# A nanobody against the strand face of an FeS cluster biogenesis protein

The surface covered by this nanobody was a set of β-strands, edged by loops and helix, on a bacterial FeS cluster biogenesis domain-containing protein. It presented hydrophobic side chains, exposed backbone and a polar rim.

Target sequence: MKQKQIFEITDNAAKQIIKSSESTDSKDWPLRIAVNVSEDGKFNYLMGFDQSKEEDLRLKINSVEIIISPDSMIHLKNCKLDFVELDKGKGTREFIFLNPNDPAYTPPDDSLDENITHDL

Starting nanobody: EVQLVESGGGLVQPGGSLTLSCAASGSDLRSYVLAWYRQAPGKKRELVAGINSLGSTNYADSVKGRFTISRDNAKNSVYLQMNSLRAEDTAVYYCAVTKVSDPDNIHWGQGTLVTVSS

In silico complex, binder last:
Amino acid sequence: MKQKQIFEITDNAAKQIIKSSESTDSKDWPLRIAVNVSEDGKFNYLMGFDQSKEEDLRLKINSVEIIISPDSMIHLKNCKLDFVELDKGKGTREFIFLNPNDPAYTPPDDSLDENITHDL
Amino acid sequence: EVQLVESGGGLVQPGGSLTLSCAASGSDLRSYVLAWYRQAPGKKRELVAGINSLGSTNYADSVKGRFTISRDNAKNSVYLQMNSLRAEDTAVYYCAVTKVSDPDNIHWGQGTLVTVSS
Repeated sequence: MKQKQIFEITDNAAKQIIKSSESTDSKDWPLRIAVNVSEDGKFNYLMGFDQSKEEDLRLKINSVEIIISPDSMIHLKNCKLDFVELDKGKGTREFIFLNPNDPAYTPPDDSLDENITHDL
Repeated sequence: EVQLVESGGGLVQPGGSLTLSCAASGSDLRSYVLAWYRQAPGKKRELVAGINSLGSTNYADSVKGRFTISRDNAKNSVYLQMNSLRAEDTAVYYCAVTKVSDPDNIHWGQGTLVTVSS
């Protein structure tokens, strides 16, 4: 049985991470992804360029080196990081975490109207 | 240990503008998430704006379009540009920083008072 990918980033996210590493003089530093889970179960994501620690999980994806502590990794299995325009036409892009472990996660479904948006 | 000093608060009329500054010493902010919080009298401290190490920002709904957070890693500083100020923006504003490797530990500044009043 092939092992599943533990954490993924899209090409869009990788491009933006590289761009940010250049603009912040952090080209030689990996990107740390961290998650804090509040007592009410809310996931709080942090991202930042940082030096690796011995205990970190280290991944290289699309020319981006990612580091994740063991405490955060238990919340990031099968998570995908993307960089998208959330409000169409606004021209602003944001990093989003497509994380099946996060109770607030709603998988994106822009392709149809029948079963998507039932806000209430 | 990182030390944070806010400045730029004061009295301003509705519709006016202020720029808050927060200077850090004792640590390089490159690996930190930076934020501004505020606390109005009788209310809980709330997040106003955050900016991560990559420059990505987030804002409270009440300030979107009016406030802009920025960081200057070379000056070890974070800023909050506040425009179109309203009476409900009156609060003590706090600079806060969190090292990405230690996400449960928030470091707070002393606070700077912003009063929006006629």

Numbering is sequential along each chain and follows no antibody scheme. At the start, the binder's first recognition loop, CDR1, reached target W29, L46, F49 and D50. CDR2 set binder L54 among target I17, S20, L31, M47, F49 and F95, while CDR3 lay across target R32, N36 and L46. Every structure and every verdict on binding here came from calculation, not experiment.

## 1. Positions 30, 33 and 98

The first variant combined R to A at position 30, V to N at position 33 and T to V at position 98. Binder R30 had rested against target S26 and W29, and binder V33 against target L46, which binder T98 only grazed. Together the mutations were predicted to strengthen binding, and all were carried forward.

The pose shifted. Binder A30 had no lasting contact, and binder S31 lost target D50. However, binder N33 and V98 both packed against target L46, and the asparagine added a hydrogen bond to the target M47 backbone. These gains plausibly outweighed the losses, although this variant alone could not apportion credit.

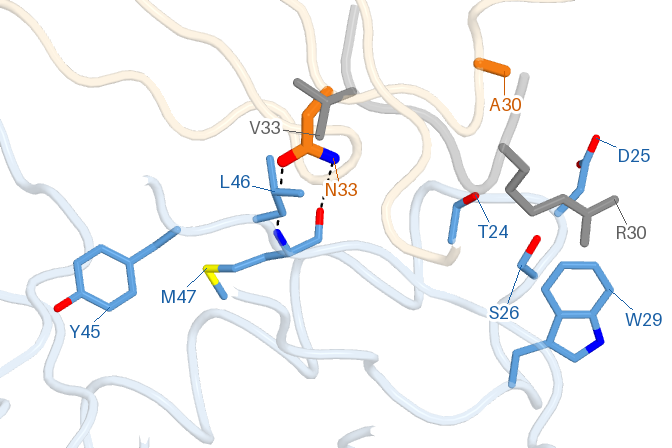
V to N at position 33 and R to A at position 30, with old side chains gray, new ones orange and target residues, including S26, W29, L46 and M47, blue. Throughout, dashed lines are the polar contacts of just the one model drawn; some don't hold up in repeat predictions, and the text doesn't count them.

## 2. Position 98

V to T at position 98 restored the original residue where valine had packed against target L46. Predicted binding fell far below that of the best design so far, so valine stayed.

Threonine only brushed the leucine. It resembles valine in shape but has a hydroxyl in place of a methyl, which suggested that this site needed a nonpolar surface.

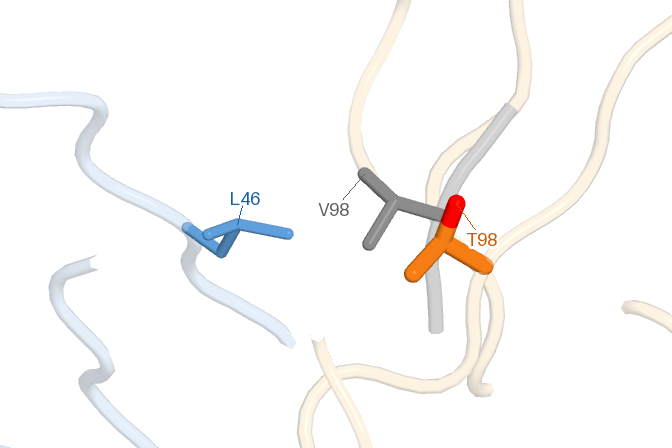
V to T at position 98, beside target L46.

## 3. Position 33

N to Y at position 33 replaced the asparagine that touched target L46 and hydrogen-bonded to the M47 backbone. The mutation was predicted to weaken binding greatly and was dropped.

No reliable placement of the binder emerged. The large ring may not have fitted where a short amide had reached the target backbone.

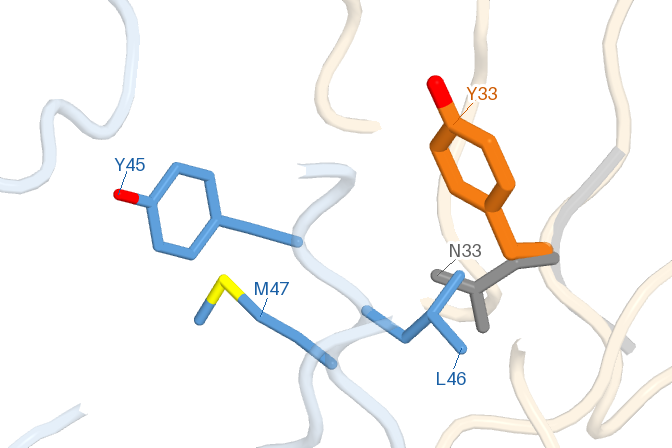
N to Y at position 33, with the variant laid onto the earlier pose near target Y45, L46 and M47.

## 4. Position 103

The mutation was P to I at position 103, where proline had touched target A34 and hydrogen-bonded through its backbone to target N36. Modelled binding weakened, and proline was retained.

Isoleucine reached target A34, V35, N36 and L46, but binder S53 lost its hydrogen bond to the target M47 backbone. Proline's ring may have held CDR3 in a shape worth more than the extra packing.

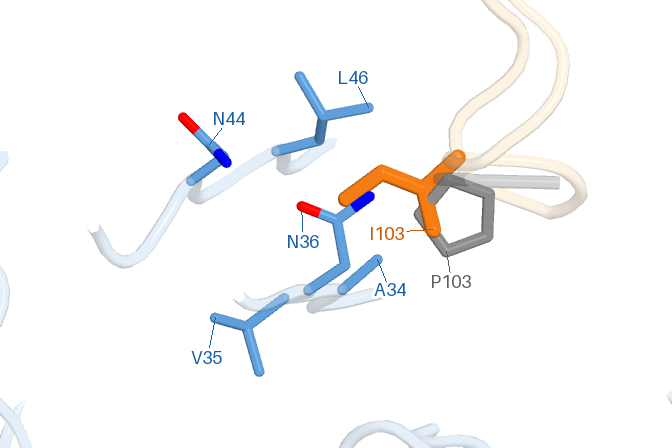
P to I at position 103, with target A34, V35, N36 and L46.

## 5. Positions 33, 52 and 104

This variant joined N to Y at position 33, N to D at position 52 and D to K at position 104. Binder N33 had engaged target L46 and M47, binder N52 had skimmed target M47, and binder D104 had hydrogen-bonded to target N36. Binding was predicted to be much weaker, and none was kept.

The complex was too uncertain for contacts to be read. The tyrosine had already been damaging alone, so the effects of the charge changes remained unknown.

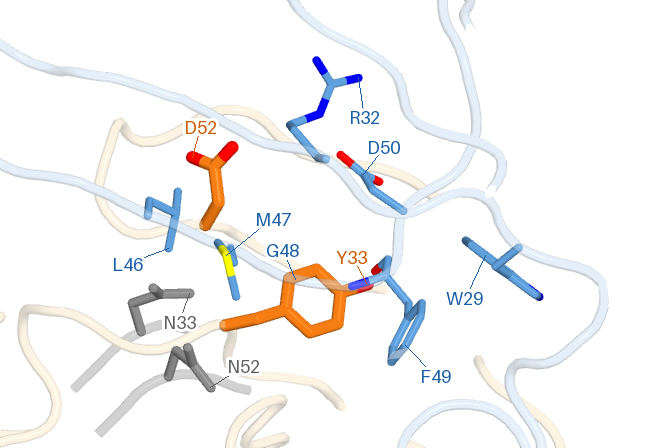
N to Y at position 33 and N to D at position 52, with target W29, R32 and L46 through D50.

## 6. Positions 52, 54 and 104

N to L at position 52 came with L to V at position 54 and D to H at position 104. Binder N52 had lightly touched target M47, binder L54 had nestled among target S20, L31, M47, G48, F49 and F95, and binder D104 had bonded to target N36. The set was discarded after a steep fall in predicted binding.

The binder had no dependable pose. Shortening its leucine could have left a hydrophobic hollow underfilled, but that mutation was not isolated.

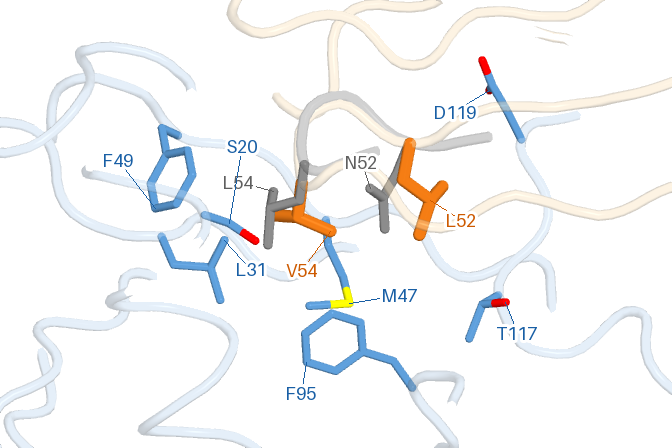
L to V at position 54 and N to L at position 52, with target S20, L31, M47, F49 and F95.

## 7. Position 100

V to A at position 100 trimmed a side chain that touched target R32, L46, M47, G48 and D50. Predicted binding was essentially unchanged, and the best design so far kept valine.

Alanine still met target R32, L46 and M47. The lost contacts, including that of binder L54 with target G48, apparently contributed little.

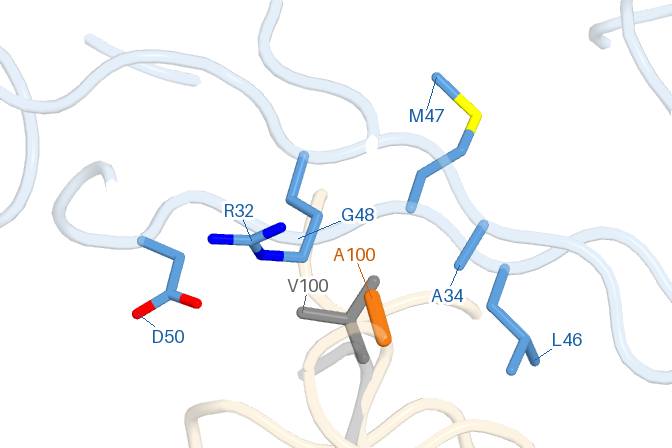
V to A at position 100, with target R32, L46, M47, G48 and D50.

## 8. Positions 56, 101 and 106

The mutations were S to R at position 56, S to N at position 101 and I to M at position 106. Binder S56 had packed against target F95. Binder S101 had only fringed target R32, D50 and K53, as binder I106 had target N36. The combination was predicted to weaken binding severely and was set aside.

Without a trustworthy pose, the contacts could not explain the loss or assign it to one mutation.

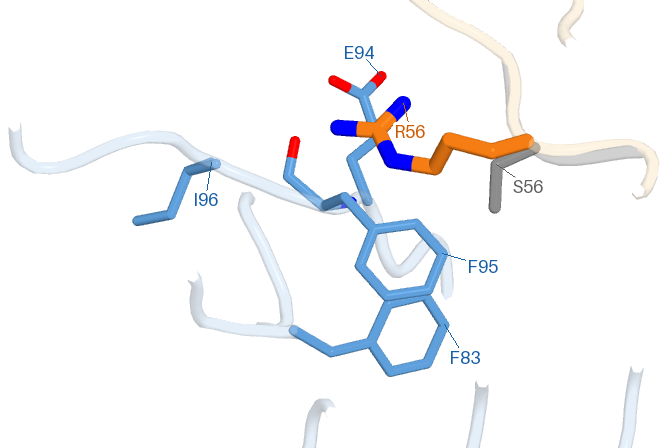
S to R at position 56, with the variant laid onto the earlier pose near target F83, E94, F95 and I96.

## 9. Position 52

N to M at position 52 lengthened a residue in marginal contact with target M47. Computed binding dropped sharply, so asparagine remained.

Methionine packed against target M47 and D119, and binder A35 met target L120, but binder L54 lost its packing with target S20 and G48. The longer chain may have gained its contacts by unseating that leucine.

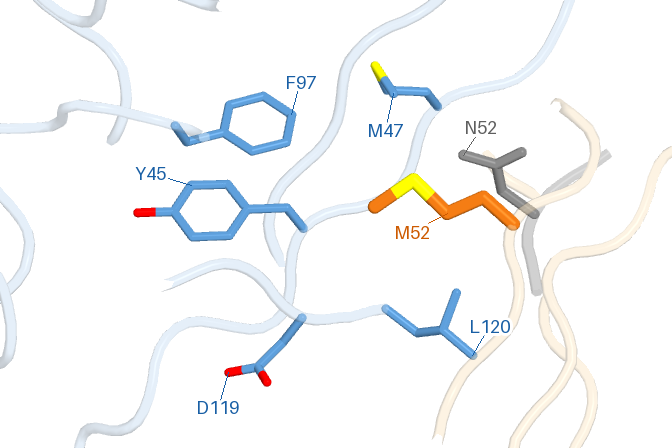
N to M at position 52, with target Y45, M47, F97, D119 and L120.

## 10. Position 53

S to G at position 53 removed the side chain of a serine that had hydrogen-bonded to the target M47 backbone. This variant was predicted to strengthen binding and became the best design so far.

Glycine bonded to target M47 backbone to backbone. Binder N52 now packed against that methionine too, although binder L54 lost target G48. Glycine's small size and flexibility probably let CDR2 settle closer to the strand.

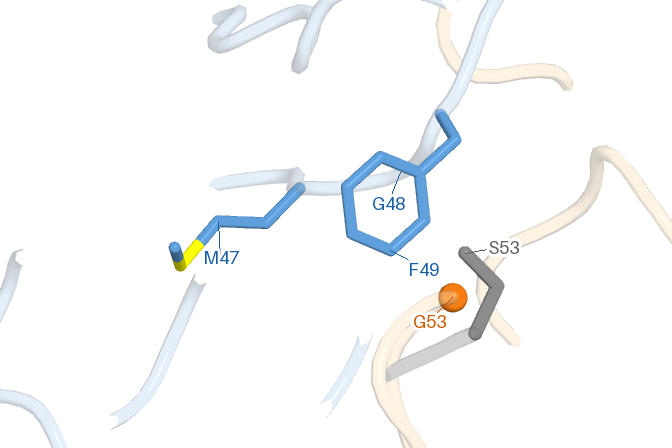
S to G at position 53, with target M47, G48 and F49.

## 11. Position 104

D to N at position 104 neutralized a residue hydrogen-bonded to target N36. Expected binding stayed about level, and the mutation was not adopted.

Asparagine also bonded to target N36, suggesting that this contact did not require a negative charge.

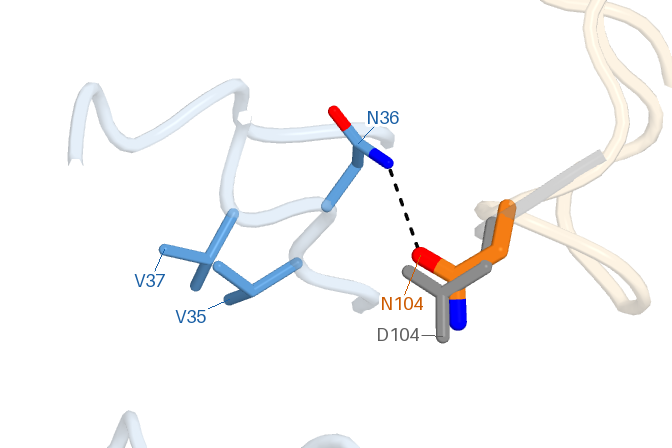
D to N at position 104, with target V35, N36 and V37.

## 12. Position 98

V to G at position 98 took away the side chain lying against target L46. A large loss of binding was predicted, and valine was kept.

Glycine made only a glancing contact with target L120. Packing also vanished between binder N33 and target L46, binder N52 and target M47, and binder V100 and target D50. Taken with the threonine result, this implied that valine supplied nonpolar bulk that also supported the surrounding interface.

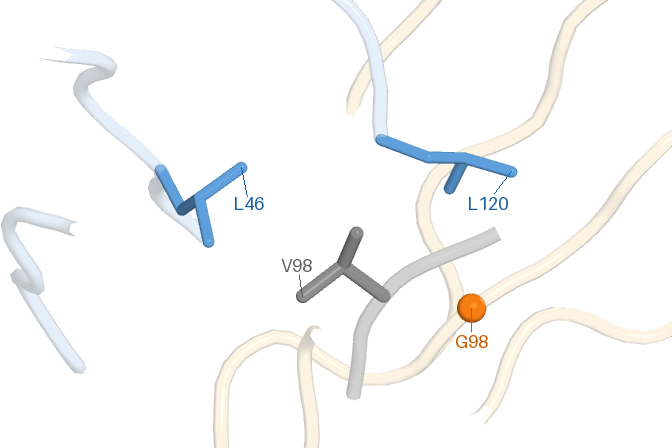
V to G at position 98, with target L46 and L120.

## 13. Position 57

T to L at position 57 altered a residue that scarcely reached target E94. It made no appreciable difference to predicted binding, and threonine stayed.

Leucine was equally peripheral. Binder Y37 gained a hydrogen bond to target N44, while binder V100 and S101 lost target D50 and R32, respectively. These changes may have been minor or offsetting.

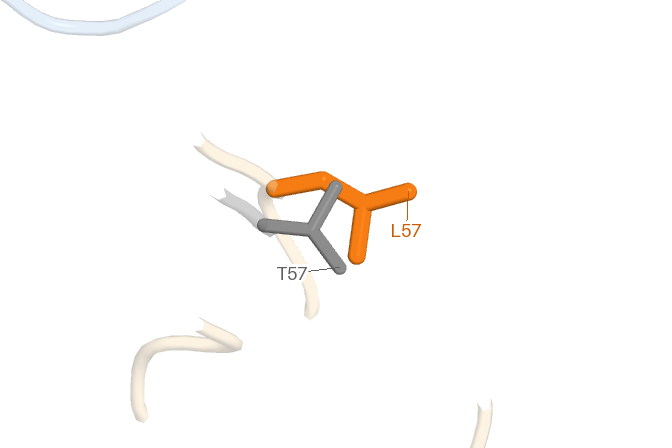
T to L at position 57, with no target residue close enough to be drawn.

## 14. Position 58

N to R at position 58 put a long cation where there had been no stable target contact. The variant was predicted to bind far more weakly and went no further.

Arginine hydrogen-bonded to target S26 and the F49 backbone and packed against target W29 and F49, but the binder sat in a different pose. Those contacts evidently did not make up for leaving the earlier arrangement.

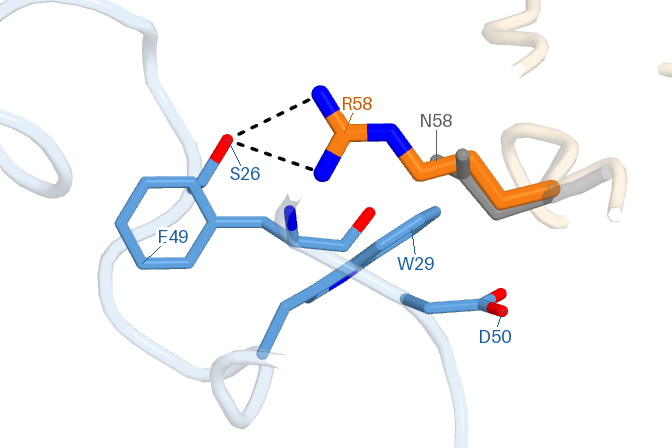
N to R at position 58, with the old binder laid onto the new pose near target S26, W29, F49 and D50.

## 15. Position 100

V to P at position 100 replaced the valine touching target R32, L46, M47 and D50. Modelled binding held roughly steady, leaving the best design so far unchanged.

Like alanine, proline kept target R32, L46 and M47, while binder A35 and Y37 picked up target L120. The site seemed to accept various small nonpolar residues.

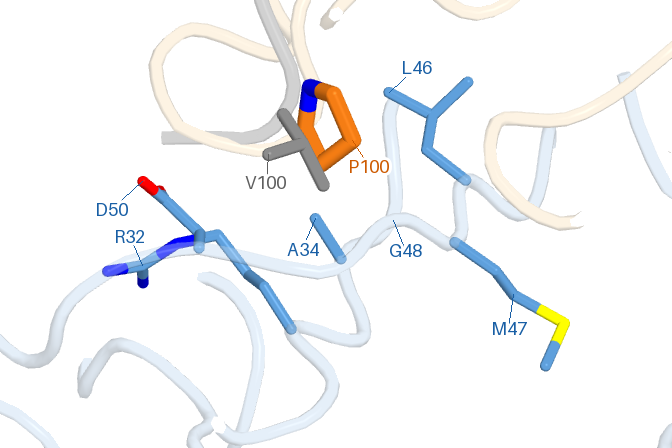
V to P at position 100, with target R32, L46, M47 and D50.

## 16. Position 56

S to R at position 56 was now made alone, at the serine resting against target F95. It was predicted to weaken binding and was not retained.

Arginine packed against target F83 and F95 and hydrogen-bonded to the target R93 backbone, while binder N52 lost target M47. Confining a flexible, charged chain may have cost more than these contacts returned.

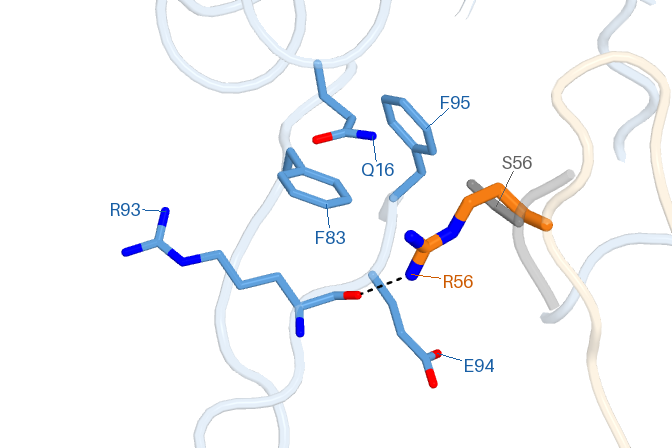
S to R at position 56, with target F83, R93 and F95.

## 17. Position 53

G to I at position 53 added a branched side chain where glycine had paired with the target M47 backbone. Predicted binding became much weaker, so glycine stayed.

Isoleucine touched target G48, but the backbone hydrogen bond disappeared, as did contacts of binder N52, V100 and S101 with target M47, D50 and R32, respectively. The preference for glycine over both serine and isoleucine suggested that bulk held the loop off the strand.

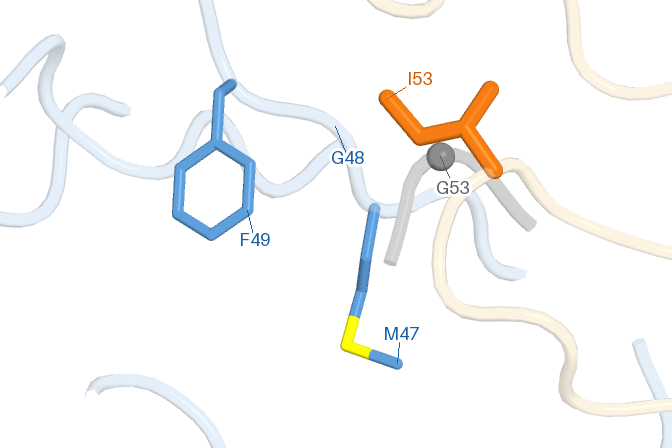
G to I at position 53, with target M47, G48 and F49.

## 18. Position 30

A to R at position 30 returned the starting residue to a site where alanine had no persistent partner. Binding was predicted to strengthen, making this the best design so far.

Arginine lay against target W29, hydrogen-bonded to the target D25 backbone and paired its own backbone with that of target F49. Binder D28 gained target W29, and binder S31 bonded to target D50 and the F49 backbone, though binder N52 and S56 lost their packing. Arginine probably anchored CDR1 by laying its long side chain on the tryptophan ring. The first variant may therefore have improved despite its removal.

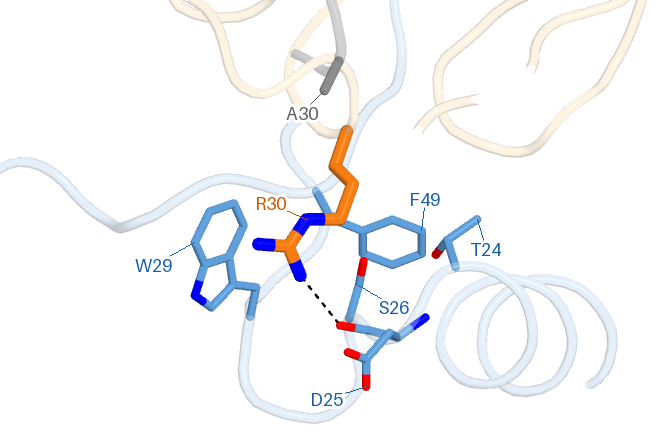
A to R at position 30, with target D25, S26, W29 and F49.

## 19. Position 103

P to L at position 103 replaced a proline that now touched target A34, V35 and L46. Weaker binding was predicted, and proline remained.

Leucine kept those partners and added target N36, while binder D28 lost target W29. As with isoleucine, broader contact did not help, again suggesting a role for proline's rigidity.

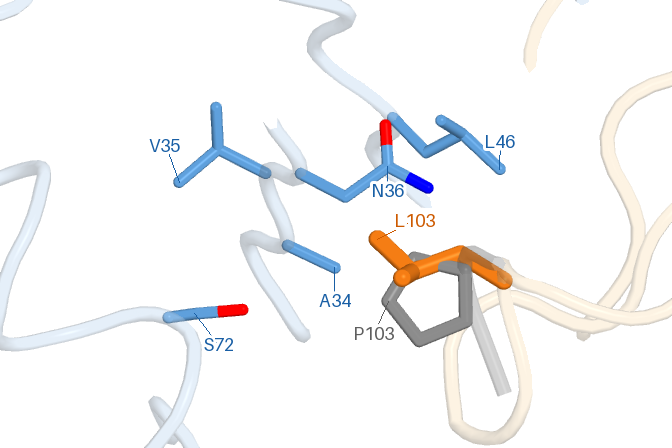
P to L at position 103, with target A34, V35, N36 and L46.

## The final design and what the target favored

The best design overall was variant 18, predicted to bind far more strongly than the start. It retained V to N at position 33, S to G at position 53 and T to V at position 98.

Final nanobody: EVQLVESGGGLVQPGGSLTLSCAASGSDLRSYNLAWYRQAPGKKRELVAGINGLGSTNYADSVKGRFTISRDNAKNSVYLQMNSLRAEDTAVYYCAVVKVSDPDNIHWGQGTLVTVSS

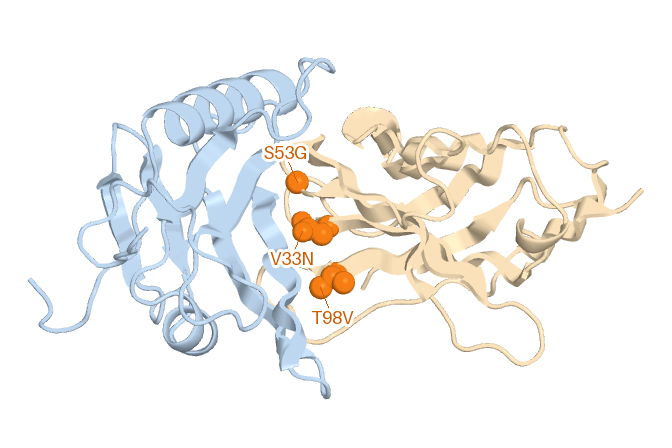
The whole final complex, with the target pale blue, the binder pale orange and side chains that differ from the start as orange spheres.

The predictions favored a binder lying close along the target strand from L46 to F49. That meant nonpolar valine at binder position 98 against target L46, with a compact amide at 33 and glycine at 53 bonding to the target M47 backbone. On the flanks they favored arginine at 30 against target W29 and proline at 103 near target A34. Binder L54 occupied the hydrophobic patch around target L31, F49 and F95, and binder S31 bonded to target F49 and D50, though neither was tested alone.

Binder position 100 tolerated small nonpolar residues, 104 an acid or its amide, and 57 threonine or leucine. The predictions disfavored threonine or glycine at 98 and the larger side chains tried at 33, 52, 53, 56, 58 and 103, even when these made new contacts.